The target is a PaaI family thioesterase from Eubacteriales.

Target sequence: MKQILPENRGIEDNLFNAICTRFDELHAHQTFGISLTYMGPGTVGMKMITGQEFTTVQTRLHGGVIAALLDTAMGQAVVSLGKVGTVTLDMSLNYLAPVFLGTELEAEGNVIHAGRSTAVTEANVYDNNGKLVATSRGTFFVTNKPDITGAS

Starting minibinder sequence: SEEEEDAGIAAMAAAKSVDEIMARFLAFFEAQGMTEKVLARVSAMMDKHEKKLKKFYKSMKKAGKDKEKRDEVVDDYVAELAELFASQ

The predicted pose of the binder on its target:
Amino acid sequence: MKQILPENRGIEDNLFNAICTRFDELHAHQTFGISLTYMGPGTVGMKMITGQEFTTVQTRLHGGVIAALLDTAMGQAVVSLGKVGTVTLDMSLNYLAPVFLGTELEAEGNVIHAGRSTAVTEANVYDNNGKLVATSRGTFFVTNKPDITGAS
Amino acid sequence: SEEEEDAGIAAMAAAKSVDEIMARFLAFFEAQGMTEKVLARVSAMMDKHEKKLKKFYKSMKKAGKDKEKRDEVVDDYVAELAELFASQ
């Protein structure tokens, strides 16, 4: 299957390709319909195409799906620093506008602070028109133990 | 900064009790932006798994002034805590 690669914004090519392949192989990302649009050190963009499996017919998108997109964007921003072991310790989010079936969502995640074993991140979700519909901040433990090519 | 992280890890290595290394570990992450809410959750996890905390203390004492060994011990302990949080 041919993959359209996201924009590389400054990650070493072999690492970039490995991260992108790993991202697309995860069943949760396939189920939610999430794909990367760009990735650089500590920054990521992604999109999600909404489907009726995430709502009832003709109704609002479930807020939990938006939370999953925010969490994925924040975690991936940490991974883009070359970290492979991340665990969410805390996440806060604000829903700012409703989202309805048929909306393509765009998310961006950014690392605000990265230490030896921690990261603080933020993420935003936008609708088709660029309207901010949700925002979040998260705190993660970060490890270097699992390598990018194998299971931990 | 790298120097601040090195100082924090050295402070953990200088701890003279399990209670003291725990306090210094939490202070290290507070300085990196963890909130009191997050630190309380980390503290509770550390207390719940006291044997791992004691092993961390003993390993840091064994590492002594060896920067590479201290860094490795801290990384290993964080990985253990991360696994415990992930398994909840």

All structures and binding effects here come from computed models of the complex, not from measurements.

What does I9→P/F29→I do to the starting binder?

Computed binding goes down, so the starting design remains the reference, the best design so far. Binder I9 only grazes target R116, while F29 rests against target S117, T118 and F141. The candidate cannot be placed reliably on the target. Proline may disrupt helix 1, but the two replacements cannot be judged separately here.

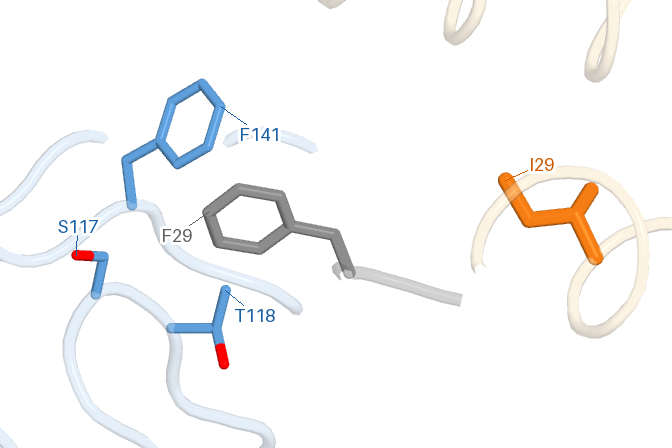
F29→I overlaid on the earlier design's pose near target S117, T118 and F141, with the old side chain gray, the new one orange and target residues blue. These views use one predicted model apiece and draw its polar contacts as dashes; some don't hold up in repeat predictions, and the text doesn't count them.

How does V38→Y/V78→L fare?

The predicted effect is negative. In the reference, V38 on helix 3 meets target L89, D90 and T139, and V78 on helix 5 meets target S117 and F141. Larger side chains could crowd either spot, though the candidate has no dependable pose in which to check this.

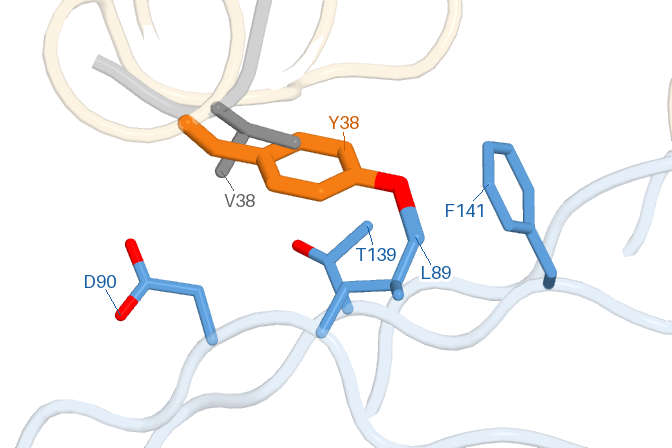
V38→Y beside target L89, D90, T139 and F141.

What happens with D75→S?

Computed binding stays about level, and the reference is kept. Binder D75, on helix 5, forms a salt bridge with target R116 that neutral serine cannot make. The candidate's placement is uncertain, so the contacts do not explain why this costs so little.

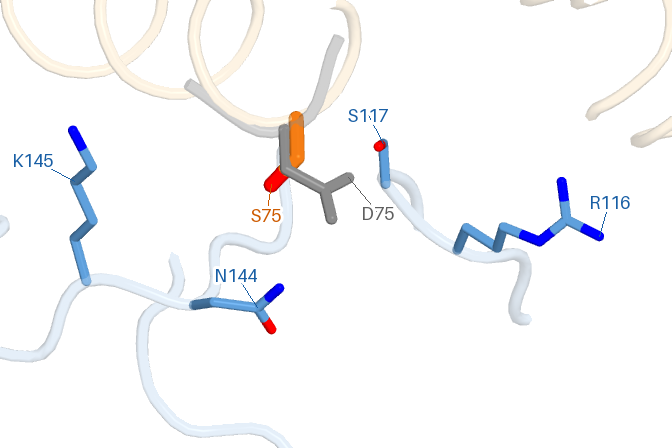
D75→S with target R116, S117, N144 and K145.

Does R41→M/A79→K change anything?

The predicted effect is roughly neutral, and neither replacement is kept. On helix 3, R41 hydrogen-bonds to the backbone of target L89, a residue that methionine merely brushes. On helix 5, lysine at 79 touches target T143 just as alanine does.

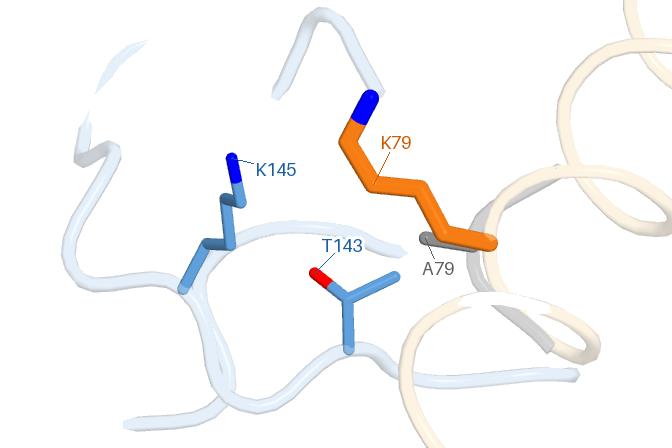
A79→K near target T143 and K145.

What comes of T35→S/V38→L?

This pair is predicted to boost binding and becomes the reference. Binder loop position 35 has no consistent target contact before or after. Leucine at 38 keeps valine's partners, target L89, D90 and T139, and its extra carbon may fill that patch better, though its contribution is not isolated. Elsewhere, binder F28 reaches target R116, and Q32 gains contact with target G115 and a hydrogen bond to the S117 backbone. Binder M34 leaves target T118, T139 and F141.

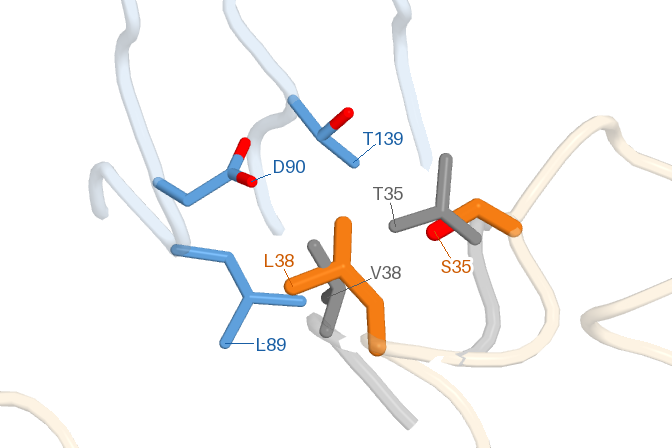
V38→L and T35→S, with target L89, D90 and T139.

How does L38→A/A79→M compare?

Computed binding goes down, and the candidate is dropped. In the reference, L38 covers target L89, D90 and T139, and A79 lies against target K145. No trustworthy arrangement emerges for the candidate. Alanine plausibly leaves the patch under position 38 underfilled, but the methionine could also be responsible.

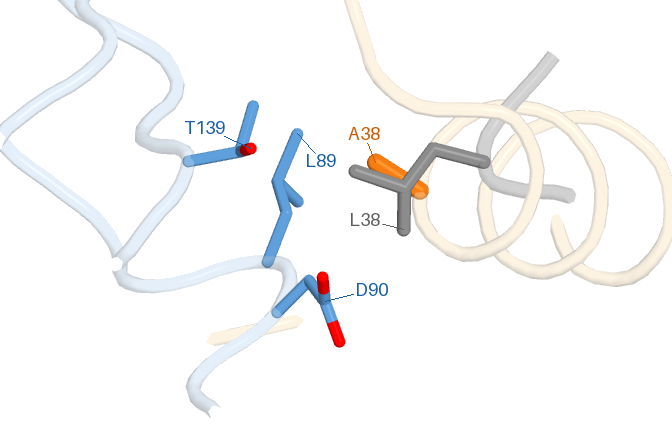
L38→A facing target L89, D90 and T139.

What is the effect of D71→E/A86→L?

The predicted effect is positive, and both helix 5 replacements carry forward. Where A86 hardly reaches target V87, leucine settles against V87 and T149. Glutamate at 71 stays against target R116 but lacks aspartate's salt bridge in this model. Binder V78 gains target F141, while I9 loses target R116. Added nonpolar contact at 86 is a reasonable explanation, though untested alone.

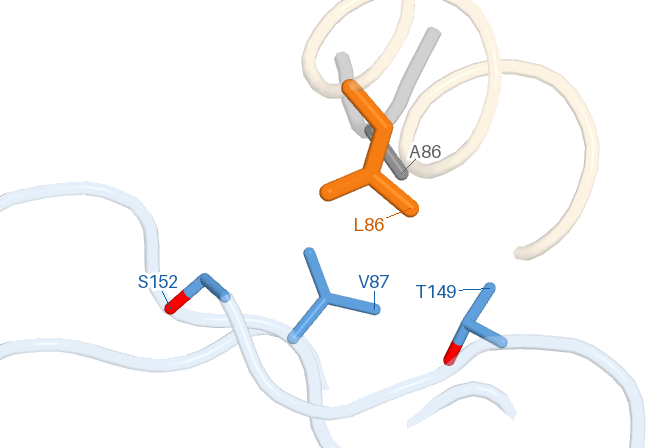
A86→L alongside target V87, T149 and S152.

What does F85→W do?

It is predicted to diminish binding, so phenylalanine stays. Either ring at this helix 5 position contacts target L89 and F141, but the surroundings change. Binder R41 loses its hydrogen bond to the target L89 backbone, D75 leaves target N144 and V78 leaves target F141, while A79 gains target K145. The larger indole may unsettle its neighbours in this particular sequence.

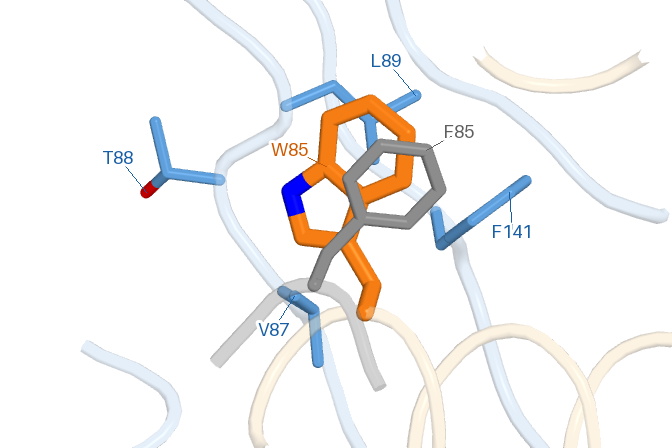
F85→W among target V87, T88, L89 and F141.

What about F29→I by itself?

Computed binding goes up, making this candidate the reference. On helix 2, phenylalanine presses against target S117, T118 and F141, whereas isoleucine only skims S117 and T118. Binder M34 and V42 now reach target F141, suggesting that the smaller residue lets its neighbours close in. The hydrogen bond to target N144 passes from binder D75 to D76, and A79 leaves target T143. In hindsight, proline is the likelier culprit in I9→P/F29→I, although the background differs.

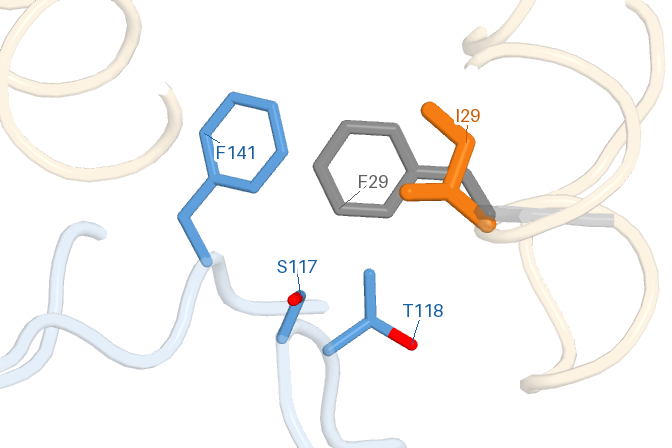
F29→I next to target S117, T118 and F141.

How does the binder respond to A14→K/E71→N/F85→W?

The predicted effect is positive, and all three replacements are kept. Position 14, on helix 1, makes no lasting target contact either way. E71 has a salt bridge to target R116 in the current reference, and asparagine keeps the contact without the charge. W85 stays on target L89 but gives up F141. Binder A79 gains target K145, and R41 again loses its bond to target L89. Tryptophan may fit better now that position 29 is smaller, or the other replacements may outweigh its cost; the contacts do not decide.

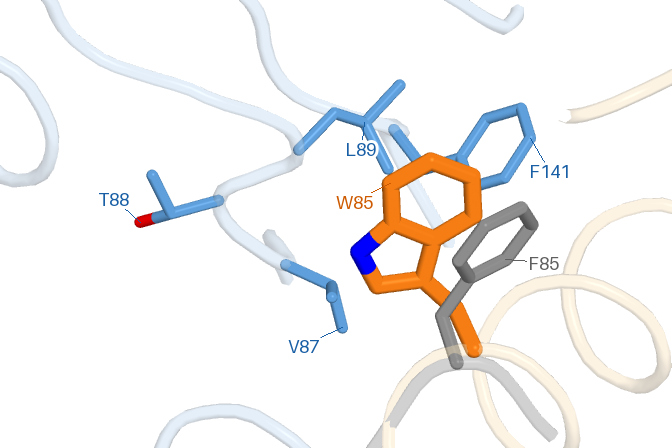
F85→W with target V87, T88, L89 and F141.

Where does I29→F/W85→Y lead?

Computed binding goes down sharply, and the reference stands. F29 again lies against target S117, T118 and F141, while Y85 touches target L89 and hydrogen-bonds to its backbone. Binder Q32 adds a hydrogen bond to target T118, but M34 loses target T118 and F141, and F28 loses target R116. The ring at 29 may displace the methionine, though tyrosine could share the blame.

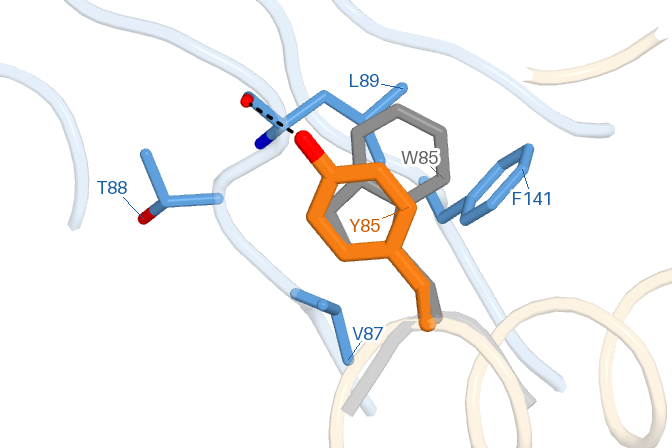
W85→Y near target V87, T88, L89 and F141.

What follows from A7→K/F28→Y?

The candidate is predicted to boost binding and takes over as the reference. Neither residue at position 7, on helix 1, engages the target steadily. On helix 2, F28 leans on target R116, whereas tyrosine contacts and hydrogen-bonds to target S117. Binder I29 now sits against target T118, and Q32 trades packing there for hydrogen bonds. Binder D76 and A79 lose target N144 and K145, respectively. A hydroxyl plausibly suits the polar loop around S117, though the lysine may contribute too.

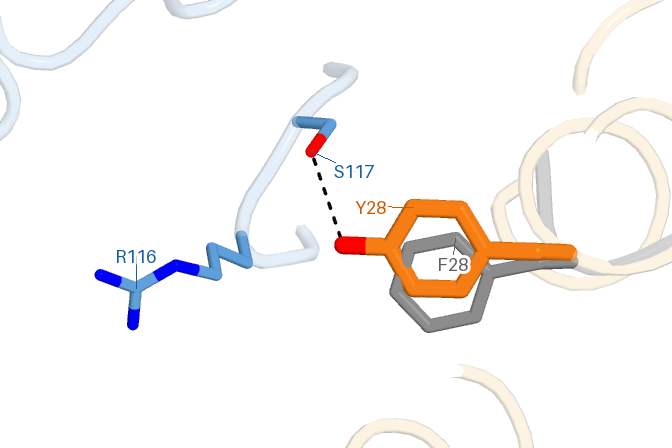
F28→Y beside target R116 and S117.

What does I29→F do alone?

The predicted effect is strongly negative, so isoleucine stays. Phenylalanine keeps the contact with target T118 and adds F141, which binder W85 also reaches. However, binder M34 loses target F141, V78 loses target T143, and the Q32 backbone loses its hydrogen bond to target T118. The ring seems to make its own contacts at its neighbours' expense.

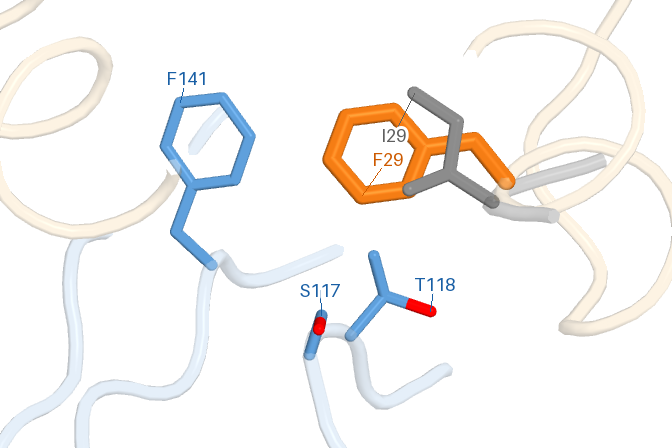
I29→F by target S117, T118 and F141.

How does Q32→T/E83→F turn out?

It is predicted to diminish binding and is set aside. Binder Q32, on helix 2, touches target G115 and hydrogen-bonds with H113, S117 and T118. Threonine touches H113 and T118 but bonds only to T118, probably being too short to span the network. On helix 5, E83 grazes target I148, and phenylalanine finds no steady partner. Among other shifts, binder M34 moves from target F141 to T139, and V78 and A79 leave target T143.

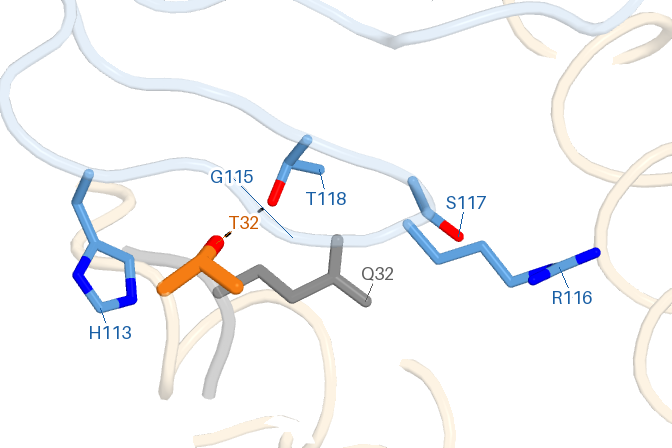
Q32→T with target H113, G115, R116, S117 and T118.

What happens with Q32→K/L38→I?

Computed binding goes down, leaving the reference unchanged. Lysine lies against target H113 with none of glutamine's hydrogen bonds, perhaps because its amine cannot both donate and accept as an amide does. Isoleucine retains target L89 and D90 but misses T139, and binder M34 again shifts from target F141 to T139. Either replacement could account for the decline.

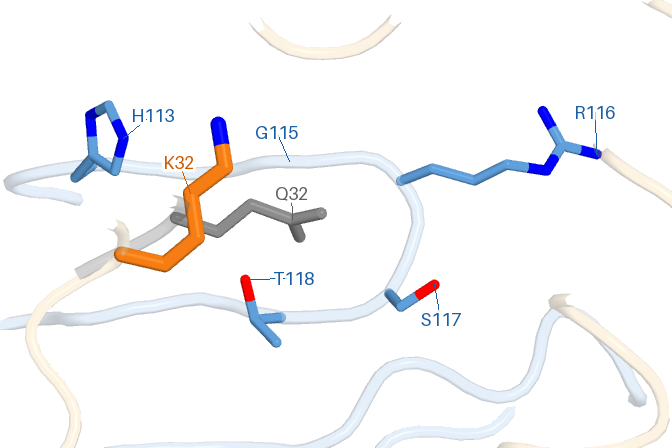
Q32→K among target H113, G115, R116, S117 and T118.

What is the result of M34→Y/A82→I?

The pair is predicted to diminish binding greatly and is discarded. In the reference, loop residue M34 contacts target F141, and A82 on helix 5 contacts target V87. The candidate has no reliable binding position. A rigid ring in place of flexible methionine, or a branched chain in place of alanine, may be too bulky.

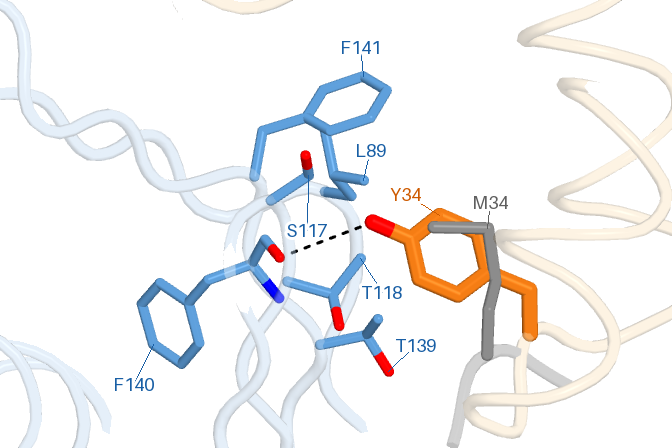
M34→Y near target L89, T118, T139 and F141.

How does L38→Q/W85→F fare?

The predicted effect is negative, so L38 and W85 remain. Glutamine keeps leucine's contacts and adds hydrogen bonds to target D90 and T139, which may not repay the cost of taking an amide out of water. Phenylalanine touches target L89 and F141 but cannot make the hydrogen bond to the L89 backbone that W85 has in this reference. Binder R41 bonds there instead, M34 gains target L89 and T139, and L81 loses target F141. The two effects cannot be separated.

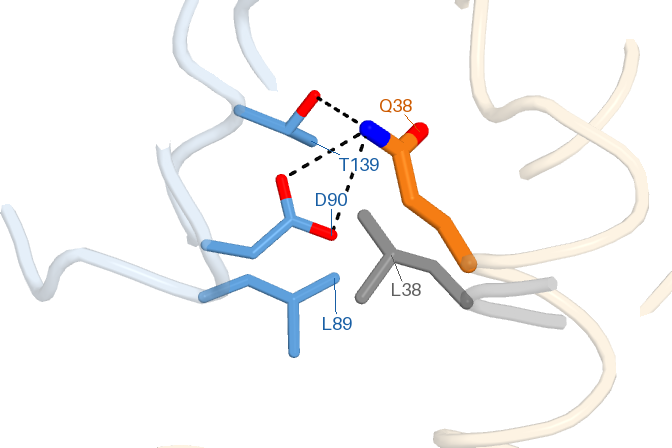
L38→Q facing target L89, D90 and T139.

What does A79→L/A82→L/L86→I do?

Computed binding goes down steeply, and the reference holds. Leucine at 79 extends alanine's contact with target T143 to K145 and I148. Leucine at 82 spreads from target V87 to G85, T86, F141 and T143, while position 86 stays on V87. Despite further gains nearby, binder Q32 loses a hydrogen bond to target T118, and D75 loses its hold on target N144. The added bulk may shift helix 5 out of its favored position.

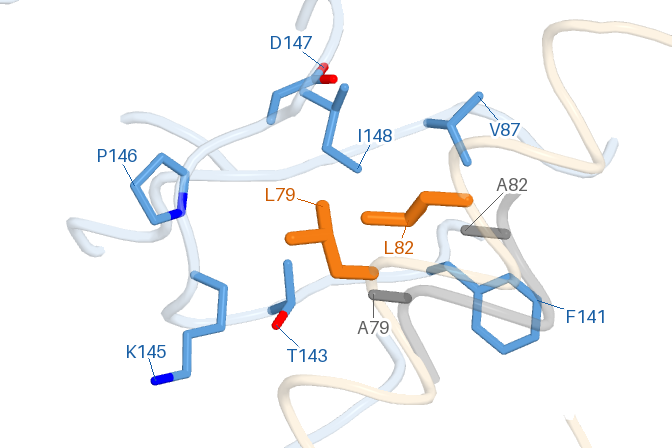
A82→L and A79→L, with target V87, F141, T143, K145 and I148.

Which design comes out best overall?

It is the reference reached with A7→K/F28→Y, which has a confidently modelled interface and far better predicted binding than the start. In all, it carries A7→K/A14→K/F28→Y/F29→I/T35→S/V38→L/D71→N/F85→W/A86→L.

Final sequence: SEEEEDKGIAAMAKAKSVDEIMARFLAYIEAQGMSEKLLARVSAMMDKHEKKLKKFYKSMKKAGKDKEKRNEVVDDYVAELAELWLSQ

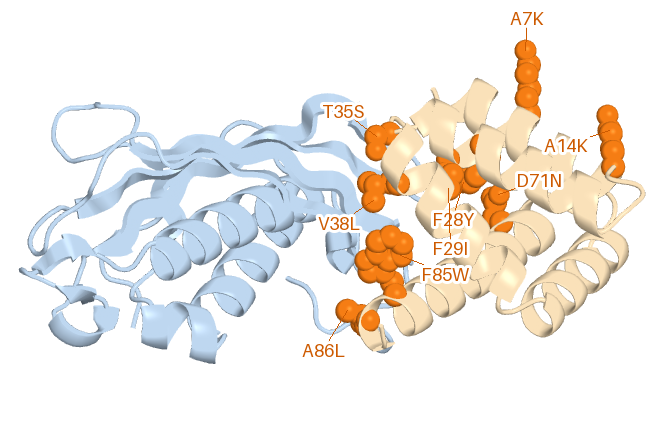
The whole final complex, with the target pale blue, the binder pale orange and side chains that differ from the start as orange spheres.

What does this target want from a binder?

The predictions favor closely fitted nonpolar side chains over the target's strands: binder L38 on target L89 and T139, M34, V78 and L81 around target F141, and A82 and L86 on target V87. The clearest preference, tested alone in both directions, is isoleucine over phenylalanine at binder position 29. Binder W85 covers target L89 and bonds to its backbone, but its value appears to depend on the surrounding sequence.

Around the target's loops, the models favor polar partners: binder Y28 for target S117, and Q32 for target H113, S117 and T118. Binder E5, N71 and D75 flank target R116, and D76 pairs with target K145, although a negative charge at 71 or 75 does not seem essential.

The predictions argue against extra bulk at binder positions 34 and 82, threonine or lysine at 32, proline within helix 1, and trading away leucine at 38. These cautions are less certain because they come from combined replacements. Throughout, a side chain that touches more of the target can still lower predicted binding, so what its neighbours lose deserves as much attention as what it gains.